# Designing a minibinder for an Anaeromyxobacter hemerythrin domain

How can a small protein cover exposed aromatic and aliphatic side chains while accommodating the charged and polar groups between them? That is the problem posed by this largely helical site on a hemerythrin domain-containing protein from Anaeromyxobacter.

Target: MSVEWTRDLALEHEELDHEHALLFARLDAVSALLDTGAPAEIEQAVAALADALVSHLAAEEALMEEAHYPERGRHKSAHELFVADFLRMRAELREEGPTPFVASWLRIRIPEWLRFHIRVNDAPLAAHLARPHPGPQPRPQPRPQPRPQPDDLRPRKRRRRRDGGRPA

Starting binder: MKSLKEQLEEVLREFRENSPDEYVPSIPDDTPEIRELLRRGERLVKKGEKSSDAKVFYLAGMVYIYLQAAQ

This is the structural model for those sequences.
């Protein structure tokens, strides 16, 4: 059984997509160890996954704060609920080894939570981060100015300007 | 009148009670009752995705896992 980052998860945000792919790679490695690994090897791999997960979620929260993302409170709360359950799973791993409960978490619940979270929470964040910040802001974002998607759309199009600045 | 949170908790419990494996989310035999449960789950997940309540959102994600197991 394997867990993979798939193209349908792409947010078109290079750093987030890279970190997501790394998390799925770590989940795949842990899943492989569940079949044949010693409990100490599994625990060590889960510790590395935990460090990467916590670091990644903190990086998302920092992006949200820096961008003044309106939904950051709910997004951060979703992180906190998941981390609490992840820590409960880790405690059982430490105390009892790779039980069926722990295996179910590592093979199914965590990868599927990540897929759901990425599509529902991270995609809107990535879209927000892609918006230009107009220098003068006479009002809050009368309309977003996304770049054309995979090349494109347009009116008289986008072309080139409709003259929004795009601060990062 | 059941809240969205209570409805999600109820559907999640029904998925767990009907799952052939205690720990691996799975969908039992295709019956009218199971098809109805899947339809309720889909509807409630769509509502939970839009909720401003983080716990409701989290429950929707847990139900979503069972919906993915059905595909």
């Amino acid at each position: 059984m394997s867990v993979e980052w798939t193209r349908d998860l792409a947010l078109e945000h290079e750093e987030l997509d890279h970190e997501h792919a790394l998390l799925f790679a770590r989940l795949d490695a842990v899943s492989a160890l569940l079949d044949t690994g010693a409990p100490a090897e599994i625990e060590q791999a889960v510790a590395a996954l935990a460090d990467a997960l916590v670091s990644h979620l903190a990086a998302e929260e920092a992006l949200m704060e820096e961008a003044h993302y309106p939904e950051r409170g709910r997004h951060k709360s979703a992180h906190e609920l998941f981390v609490a359950d992840f820590l409960r799973m880790r405690a059982e791993l430490r105390e009892e080894g790779p039980t069926p409960f722990v295996a179910s978490w590592l093979r199914i619940r965590i990868p599927e939570w990540l897929r759901f979270h990425i599509r529902v929470n991270d995609a809107p964040l990535a879209a927000h981060l892609a918006r230009p910040h107009p220098g003068p802001q006479p009002r809050p974002q009368p309309r977003p100015q996304p770049r054309p998607q995979p090349d494109d759309l347009r009116p008289r199009k986008r072309r080139r300007r409709r003259d929004g600045g795009r601060p990062a | 009148m059941k809240s969205l949170k209570e409805q999600l908790e109820e559907v999640l419990r029904e998925f767990r009670e009907n799952s052939p494996d205690e720990y691996v989310p799975s969908i039992p035999d295709d019956t009218p009752e199971i098809r109805e449960l899947l339809r309720r789950g889909e509807r409630l997940v769509k509502k939970g995705e839009k909720s401003s309540d983080a716990k409701v959102f989290y429950l929707a994600g847990m139900v979503y896992i069972y919906l993915q197991a059905a595909q």

All structures and outcomes here are computational predictions, not experimental measurements. Each trial is compared with the reference, the best design up to that point, and substitutions are kept only where stated. Residues numbered up to 71 in this text are the binder's; higher numbers are the target's.

## Glutamate 42 to arginine

What does reversing a charge in helix 2 do?

Result: The variant scores about level with the reference. Neither side chain holds a steady target contact, which probably explains the indifference, although Glu49 gains a backbone hydrogen bond to the target's Arg74.

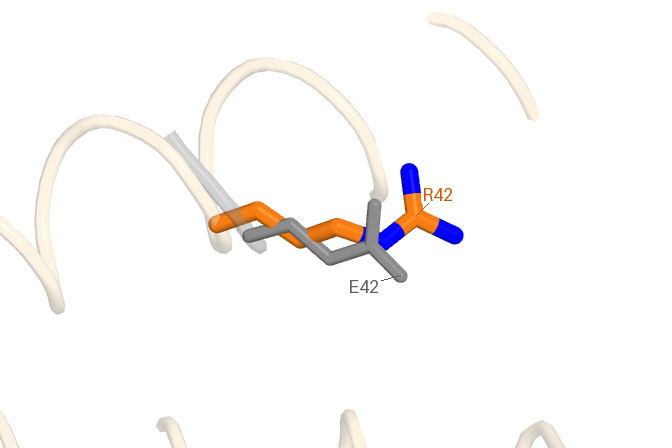
Glutamate 42 to arginine, with the old side chain gray, the new one orange and no target residue (blue in these close-ups) near enough to draw. These views use one predicted model apiece and draw its polar contacts as dashes; the discussion ignores those that don't recur across predictions.

## Glutamate 49 to phenylalanine

How does an aromatic ring fare in helix 2?

Result: It is predicted to diminish binding. Glu49 lies against the target's Phe116 and Val120. A ring might seem suited to those nonpolar neighbors, but the variant cannot be placed reliably, leaving the cause uncertain.

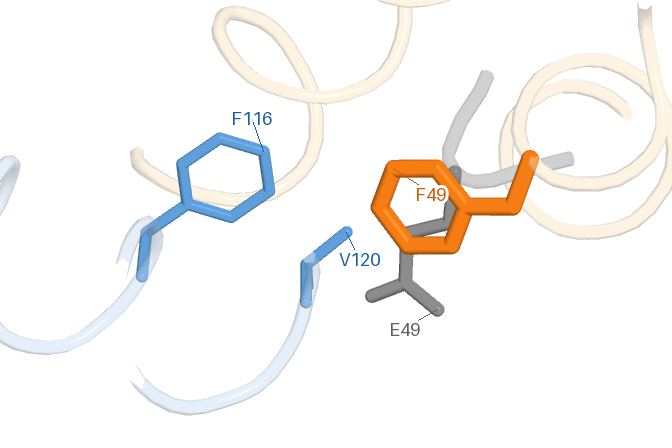
Glutamate 49 to phenylalanine, beside target Phe116 and Val120.

## Tyrosine 58 to valine

What follows when a helix 3 aromatic becomes small and branched?

Result: A large predicted loss follows, with no dependable binding geometry. Tyr58 rests on the target's Leu81, Phe82, Asp85 and Trp113 and hydrogen-bonds to Asp85. Valine has neither that reach nor a hydroxyl.

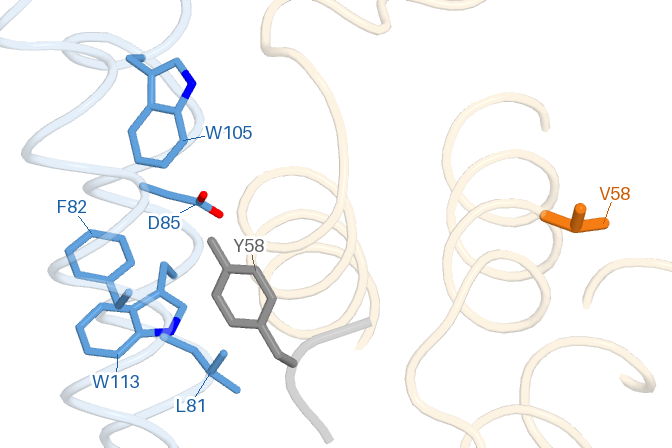
Tyrosine 58 to valine, overlaid on the earlier pose near target Leu81, Phe82, Asp85 and Trp113.

## Serine 51 to glutamine

Does a longer polar side chain suit this loop?

Result: The variant underperforms in silico, and its placement is uncertain. Ser51 makes a backbone hydrogen bond to the target's Arg74. Glutamine may disturb the loop's shape, but the contacts do not establish this.

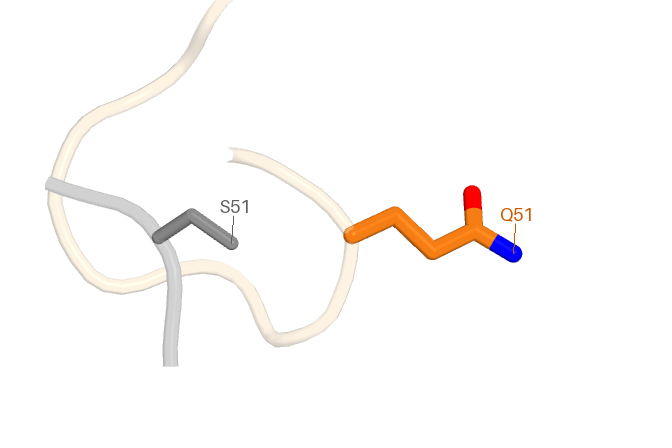
Serine 51 to glutamine, overlaid on the earlier pose, with no target residue near enough to draw.

## Serine 52 to proline and alanine 60 to isoleucine

What comes of a stiffer loop and a bulkier helix 3?

Result: The pair is computed to be strongly unfavorable. Ser52 only grazes the target's Arg74, and Ala60 its Phe116. Either backbone strain or crowding could explain why no convincing pose emerges.

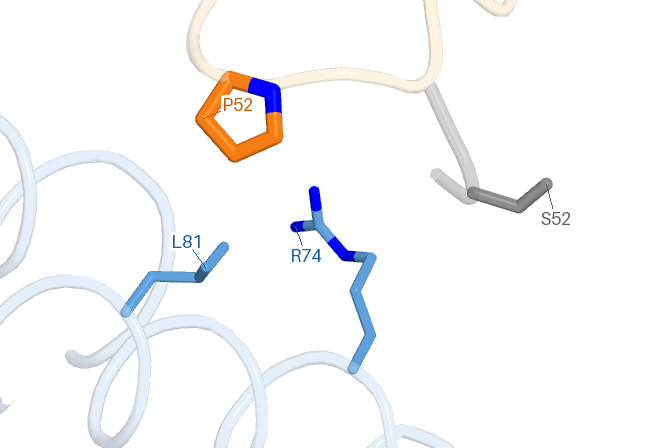
Serine 52 to proline, overlaid on the earlier pose near target Arg74 and Leu81.

## Phenylalanine 57 to glutamine

What happens when an amide replaces a ring in helix 3?

Result: This is a large predicted gain, and the variant becomes the reference. Phe57 lies against the target's Ala78, Phe116, Val120 and Asn121. Gln57 keeps the Val120 contact and hydrogen-bonds to Asn121, while Lys55 settles against the target's Leu81. Giving Asn121 a polar partner apparently outweighs the ring's broader coverage.

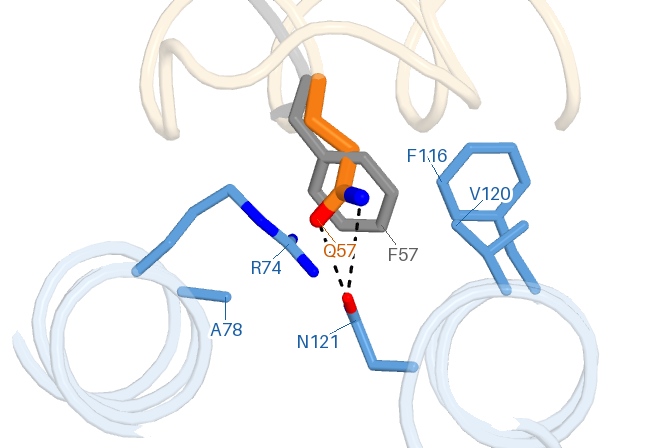
Phenylalanine 57 to glutamine, among target Ala78, Phe116, Val120 and Asn121.

## Glutamate 49 to valine and alanine 54 to leucine

How do more hydrophobic side chains fare in helices 2 and 3?

Result: They score far below the reference. Val49 still meets the target's Phe116 and Val120 but loses the salt bridge that Glu49 now makes with Arg119. Leu54 touches Arg74 as well as Ser77, and the binder shifts, with Tyr64 hydrogen-bonding to Arg119 and Lys55 leaving Leu81. Lost charge pairing, added bulk or both may be responsible.

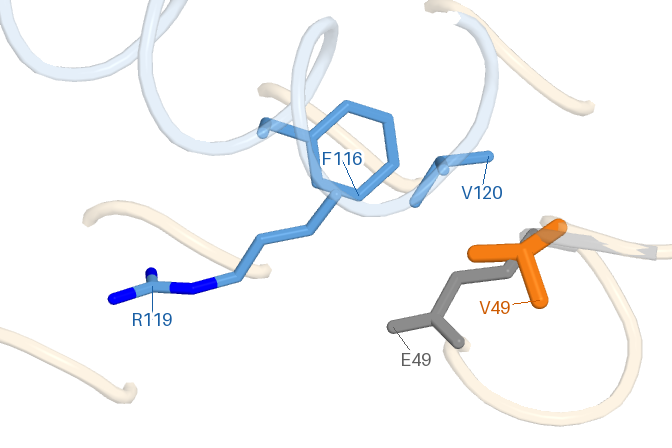
Glutamate 49 to valine, beside target Phe116, Arg119 and Val120.

## Alanine 54 to phenylalanine and tyrosine 58 to methionine

What if helix 3 carries its ring one turn earlier?

Result: The variant underperforms badly in silico and has no reliable pose. Phenylalanine may be too large where Ala54 meets the target's Ser77, and methionine cannot reproduce tyrosine's hydrogen bond to Asp85. Their effects cannot be separated.

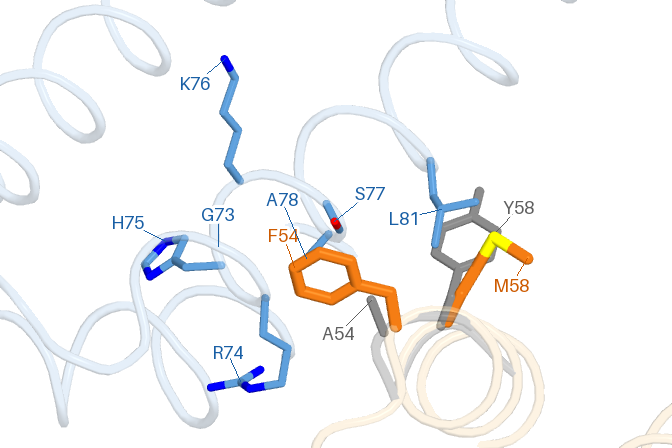
Alanine 54 to phenylalanine and tyrosine 58 to methionine, overlaid on the earlier pose near target Arg74, Ser77, Ala78 and Leu81.

## Alanine 60 to serine and glycine 61 to isoleucine

What does enlarging these helix 3 neighbors do?

Result: It is predicted to diminish binding sharply. Both original residues merely brush the target's Phe116, as does Ser60. Ile61 presses against Trp113 and Phe116, but the binder shifts and Gln57 leaves Val120. Isoleucine may be wedging the helix out of position.

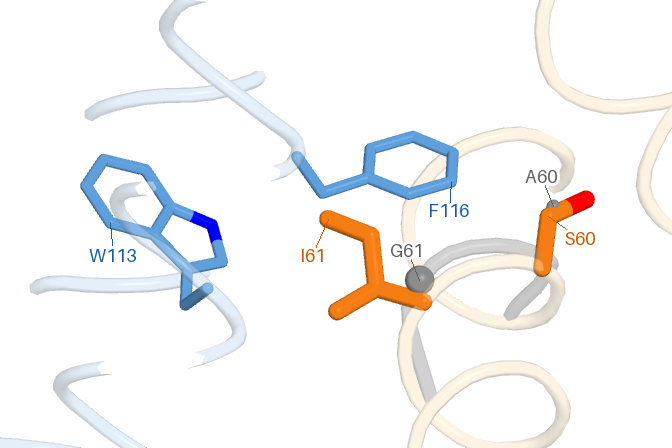
Alanine 60 to serine and glycine 61 to isoleucine, near target Trp113 and Phe116.

## Tyrosine 58 to phenylalanine

How much does a single hydroxyl in helix 3 matter?

Result: Removing it is computed to be unfavorable. Phe58 still touches the target's Leu81 and Asp85 but loses Phe82, Trp113 and the hydrogen bond to Asp85. The hydroxyl probably helps seat the ring.

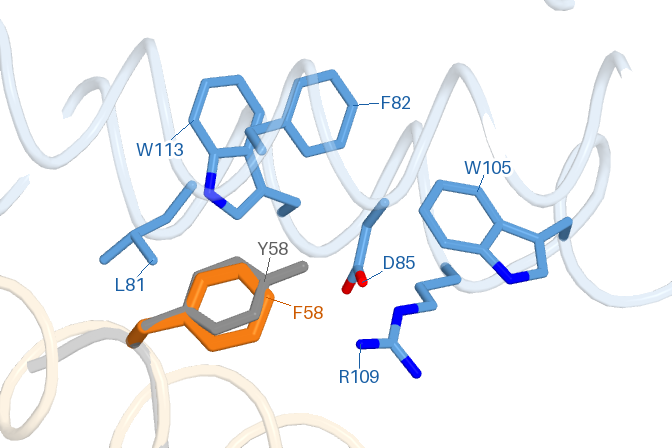
Tyrosine 58 to phenylalanine, near target Leu81, Phe82, Asp85 and Trp113.

## Tyrosine 23 to glycine and glycine 61 to serine

What if a loop sheds a ring while helix 3 gains a hydroxyl?

Result: The pair outperforms the reference in silico and replaces it. Tyr23 lies on the target's Phe101 and makes a backbone hydrogen bond to Ser104; Gly23 makes one to Arg109 instead, and Pro25 leaves Ile108. Ser61, Gln57 and Ala60 now nestle against Phe116, and Tyr64 reaches Glu112. A more flexible loop and a snugger helix are both plausible causes, and neither substitution is tested alone.

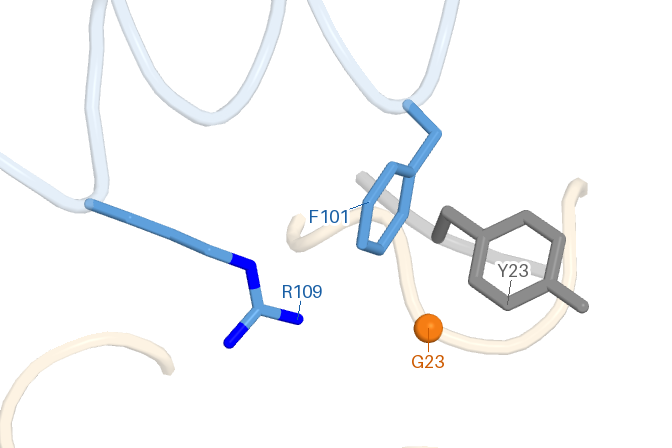
Tyrosine 23 to glycine, near target Phe101 and Arg109.

## Glutamine 57 to arginine and tyrosine 58 to phenylalanine

How does helix 3 respond to an added charge and one less hydroxyl?

Result: The predicted loss is large, and no trustworthy pose remains. The substitutions remove the glutamine that bonds to the target's Asn121 and the hydroxyl that bonds to Asp85. Phe58 alone scores below an earlier reference, so arginine need not bear all the blame.

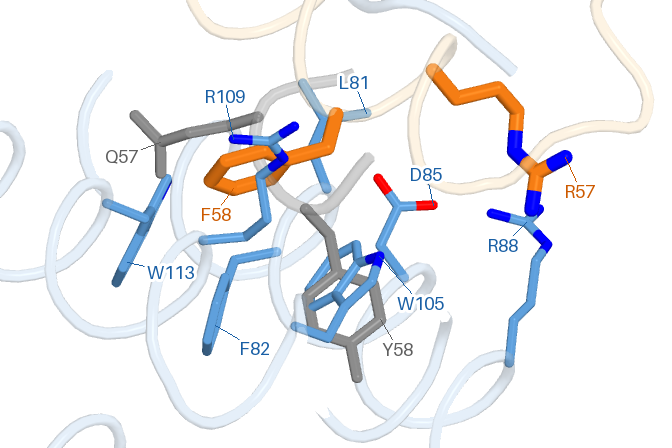
Glutamine 57 to arginine and tyrosine 58 to phenylalanine, near target Leu81, Phe82, Asp85 and Trp113.

## Alanine 54 to valine and serine 61 to asparagine

What does modest growth at these helix 3 positions bring?

Result: The variant scores far below the reference. Val54 loses alanine's contact with the target's Ser77, and Asn61 trades Phe116 for Ile108 and Arg109, hydrogen-bonding to the latter. As the binder shifts, Gly23 and Pro25 leave Arg109 and Gln57 leaves Phe116. The new bond apparently cannot offset the displacement.

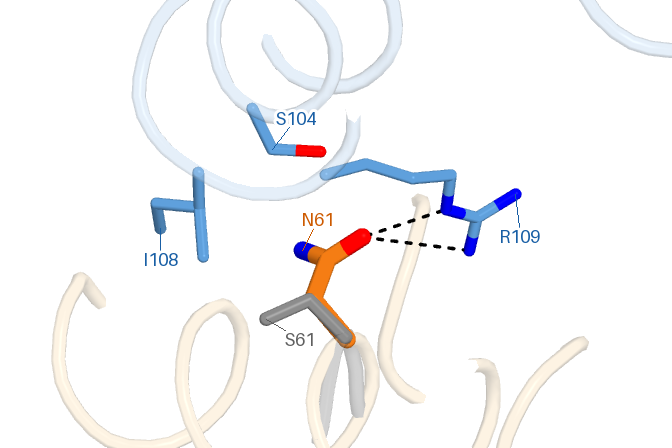
Serine 61 to asparagine, with the old binder overlaid on the new pose near target Ser104, Ile108 and Arg109.

## Glutamine 57 to alanine and glutamine 68 to tyrosine

What happens when one helix 3 amide shrinks and another turns aromatic?

Result: The combination is computed to be strongly unfavorable. Ala57 only skims the target's Arg74 and Phe116, giving up Val120 and the Asn121 hydrogen bond. Tyr68 keeps Glu112 and adds Ile108, but Gly23 and Pro25 leave Arg109, which now lies near the binder's like-charged Arg16. Losing Gln57 is a likely contributor, though it is not isolated.

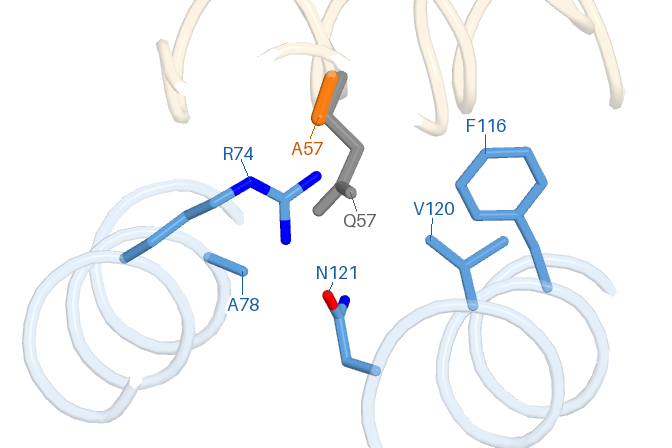
Glutamine 57 to alanine, among target Arg74, Phe116, Val120 and Asn121.

## Leucine 38 to isoleucine

Does moving a side-chain branch in helix 2 matter?

Result: Predicted binding is essentially unchanged. Neither residue touches the target steadily. Elsewhere, Val24 meets the target's Ser104 and Arg16 nears Arg109, with no evident net effect.

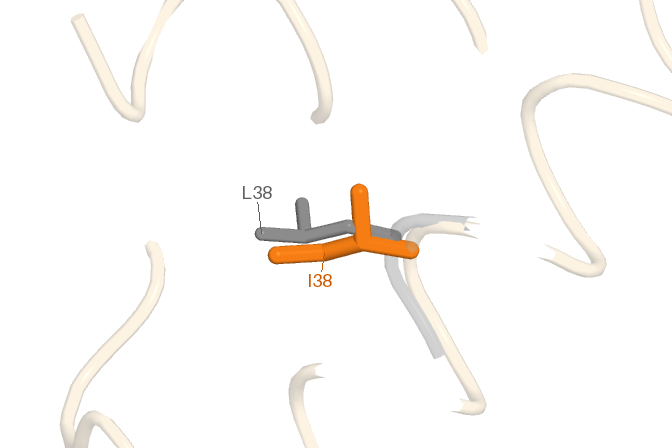
Leucine 38 to isoleucine, with no target residue near enough to draw.

## Valine 45 to alanine

What does trimming a helix 2 side chain do?

Result: The variant underperforms in silico. Val45 only brushes the target's Phe116, and Ala45 has no steady contact. Pro25 leaves Arg109 and Tyr64 leaves Glu112, although Val24 gains Pro100 and Ser104 and Tyr58 regains Trp113. Valine may support the interface indirectly.

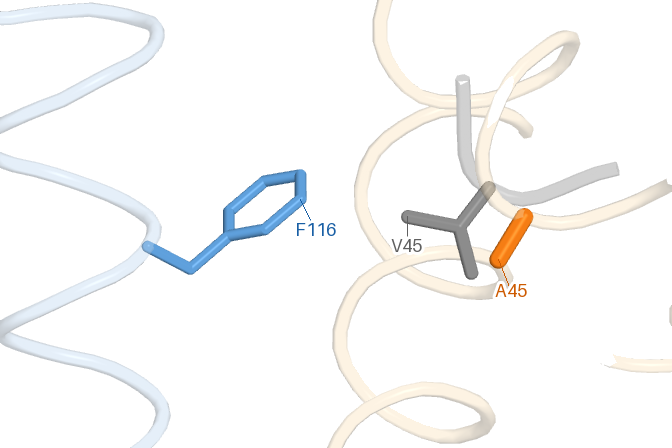
Valine 45 to alanine, near target Phe116.

## Tyrosine 58 to proline

How does proline fare within helix 3?

Result: It is predicted to diminish binding. The binder adopts a different pose, with Pro58 against the target's Ile108 rather than Leu81, Phe82 and Asp85. Proline cannot supply tyrosine's hydrogen bond and may also distort the helix.

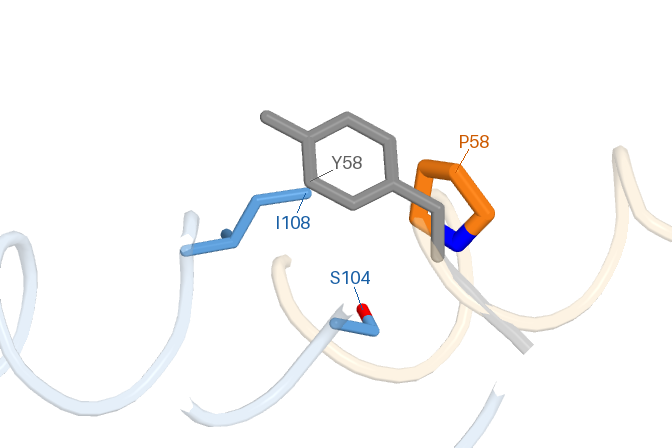
Tyrosine 58 to proline, with the old binder overlaid on the new pose near target Ser104 and Ile108.

## What this target wants from a binder

The best design carries phenylalanine 57 to glutamine, tyrosine 23 to glycine and glycine 61 to serine. It scores far above the start, with a confidently predicted interface.

Final binder: MKSLKEQLEEVLREFRENSPDEGVPSIPDDTPEIRELLRRGERLVKKGEKSSDAKVQYLASMVYIYLQAAQ

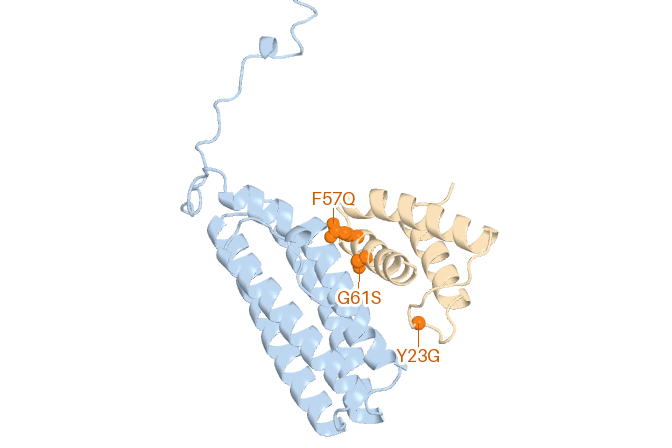
The final complex, with the target pale blue, the binder pale orange and side chains that differ from the start as orange spheres.

The predictions favor side chains that combine packing with a matched polar group. Gln57 covers the target's Phe116 and Val120 while bonding to Asn121. Tyr58 covers Leu81 and Phe82 while bonding to Asp85, and every replacement tried there scores lower. Glu49 lies on Phe116 and Val120 and pairs with Arg119.

Small residues appear to suit the close approaches: Ala54 against Ser77, and Ala60 and Ser61 against Phe116. Tyr64, Ile65 and Gln68 line the target's Glu112, while Gly23, Pro25 and Ile65 engage Arg109.

The predictions argue against trimming Val45, lengthening Ser51 or making position 49 hydrophobic. They also caution against bulk at 54, 60 and 61, though that evidence comes only from paired substitutions. Added nonpolar contact is not favored when it comes with a displaced binder or a lost polar partnership.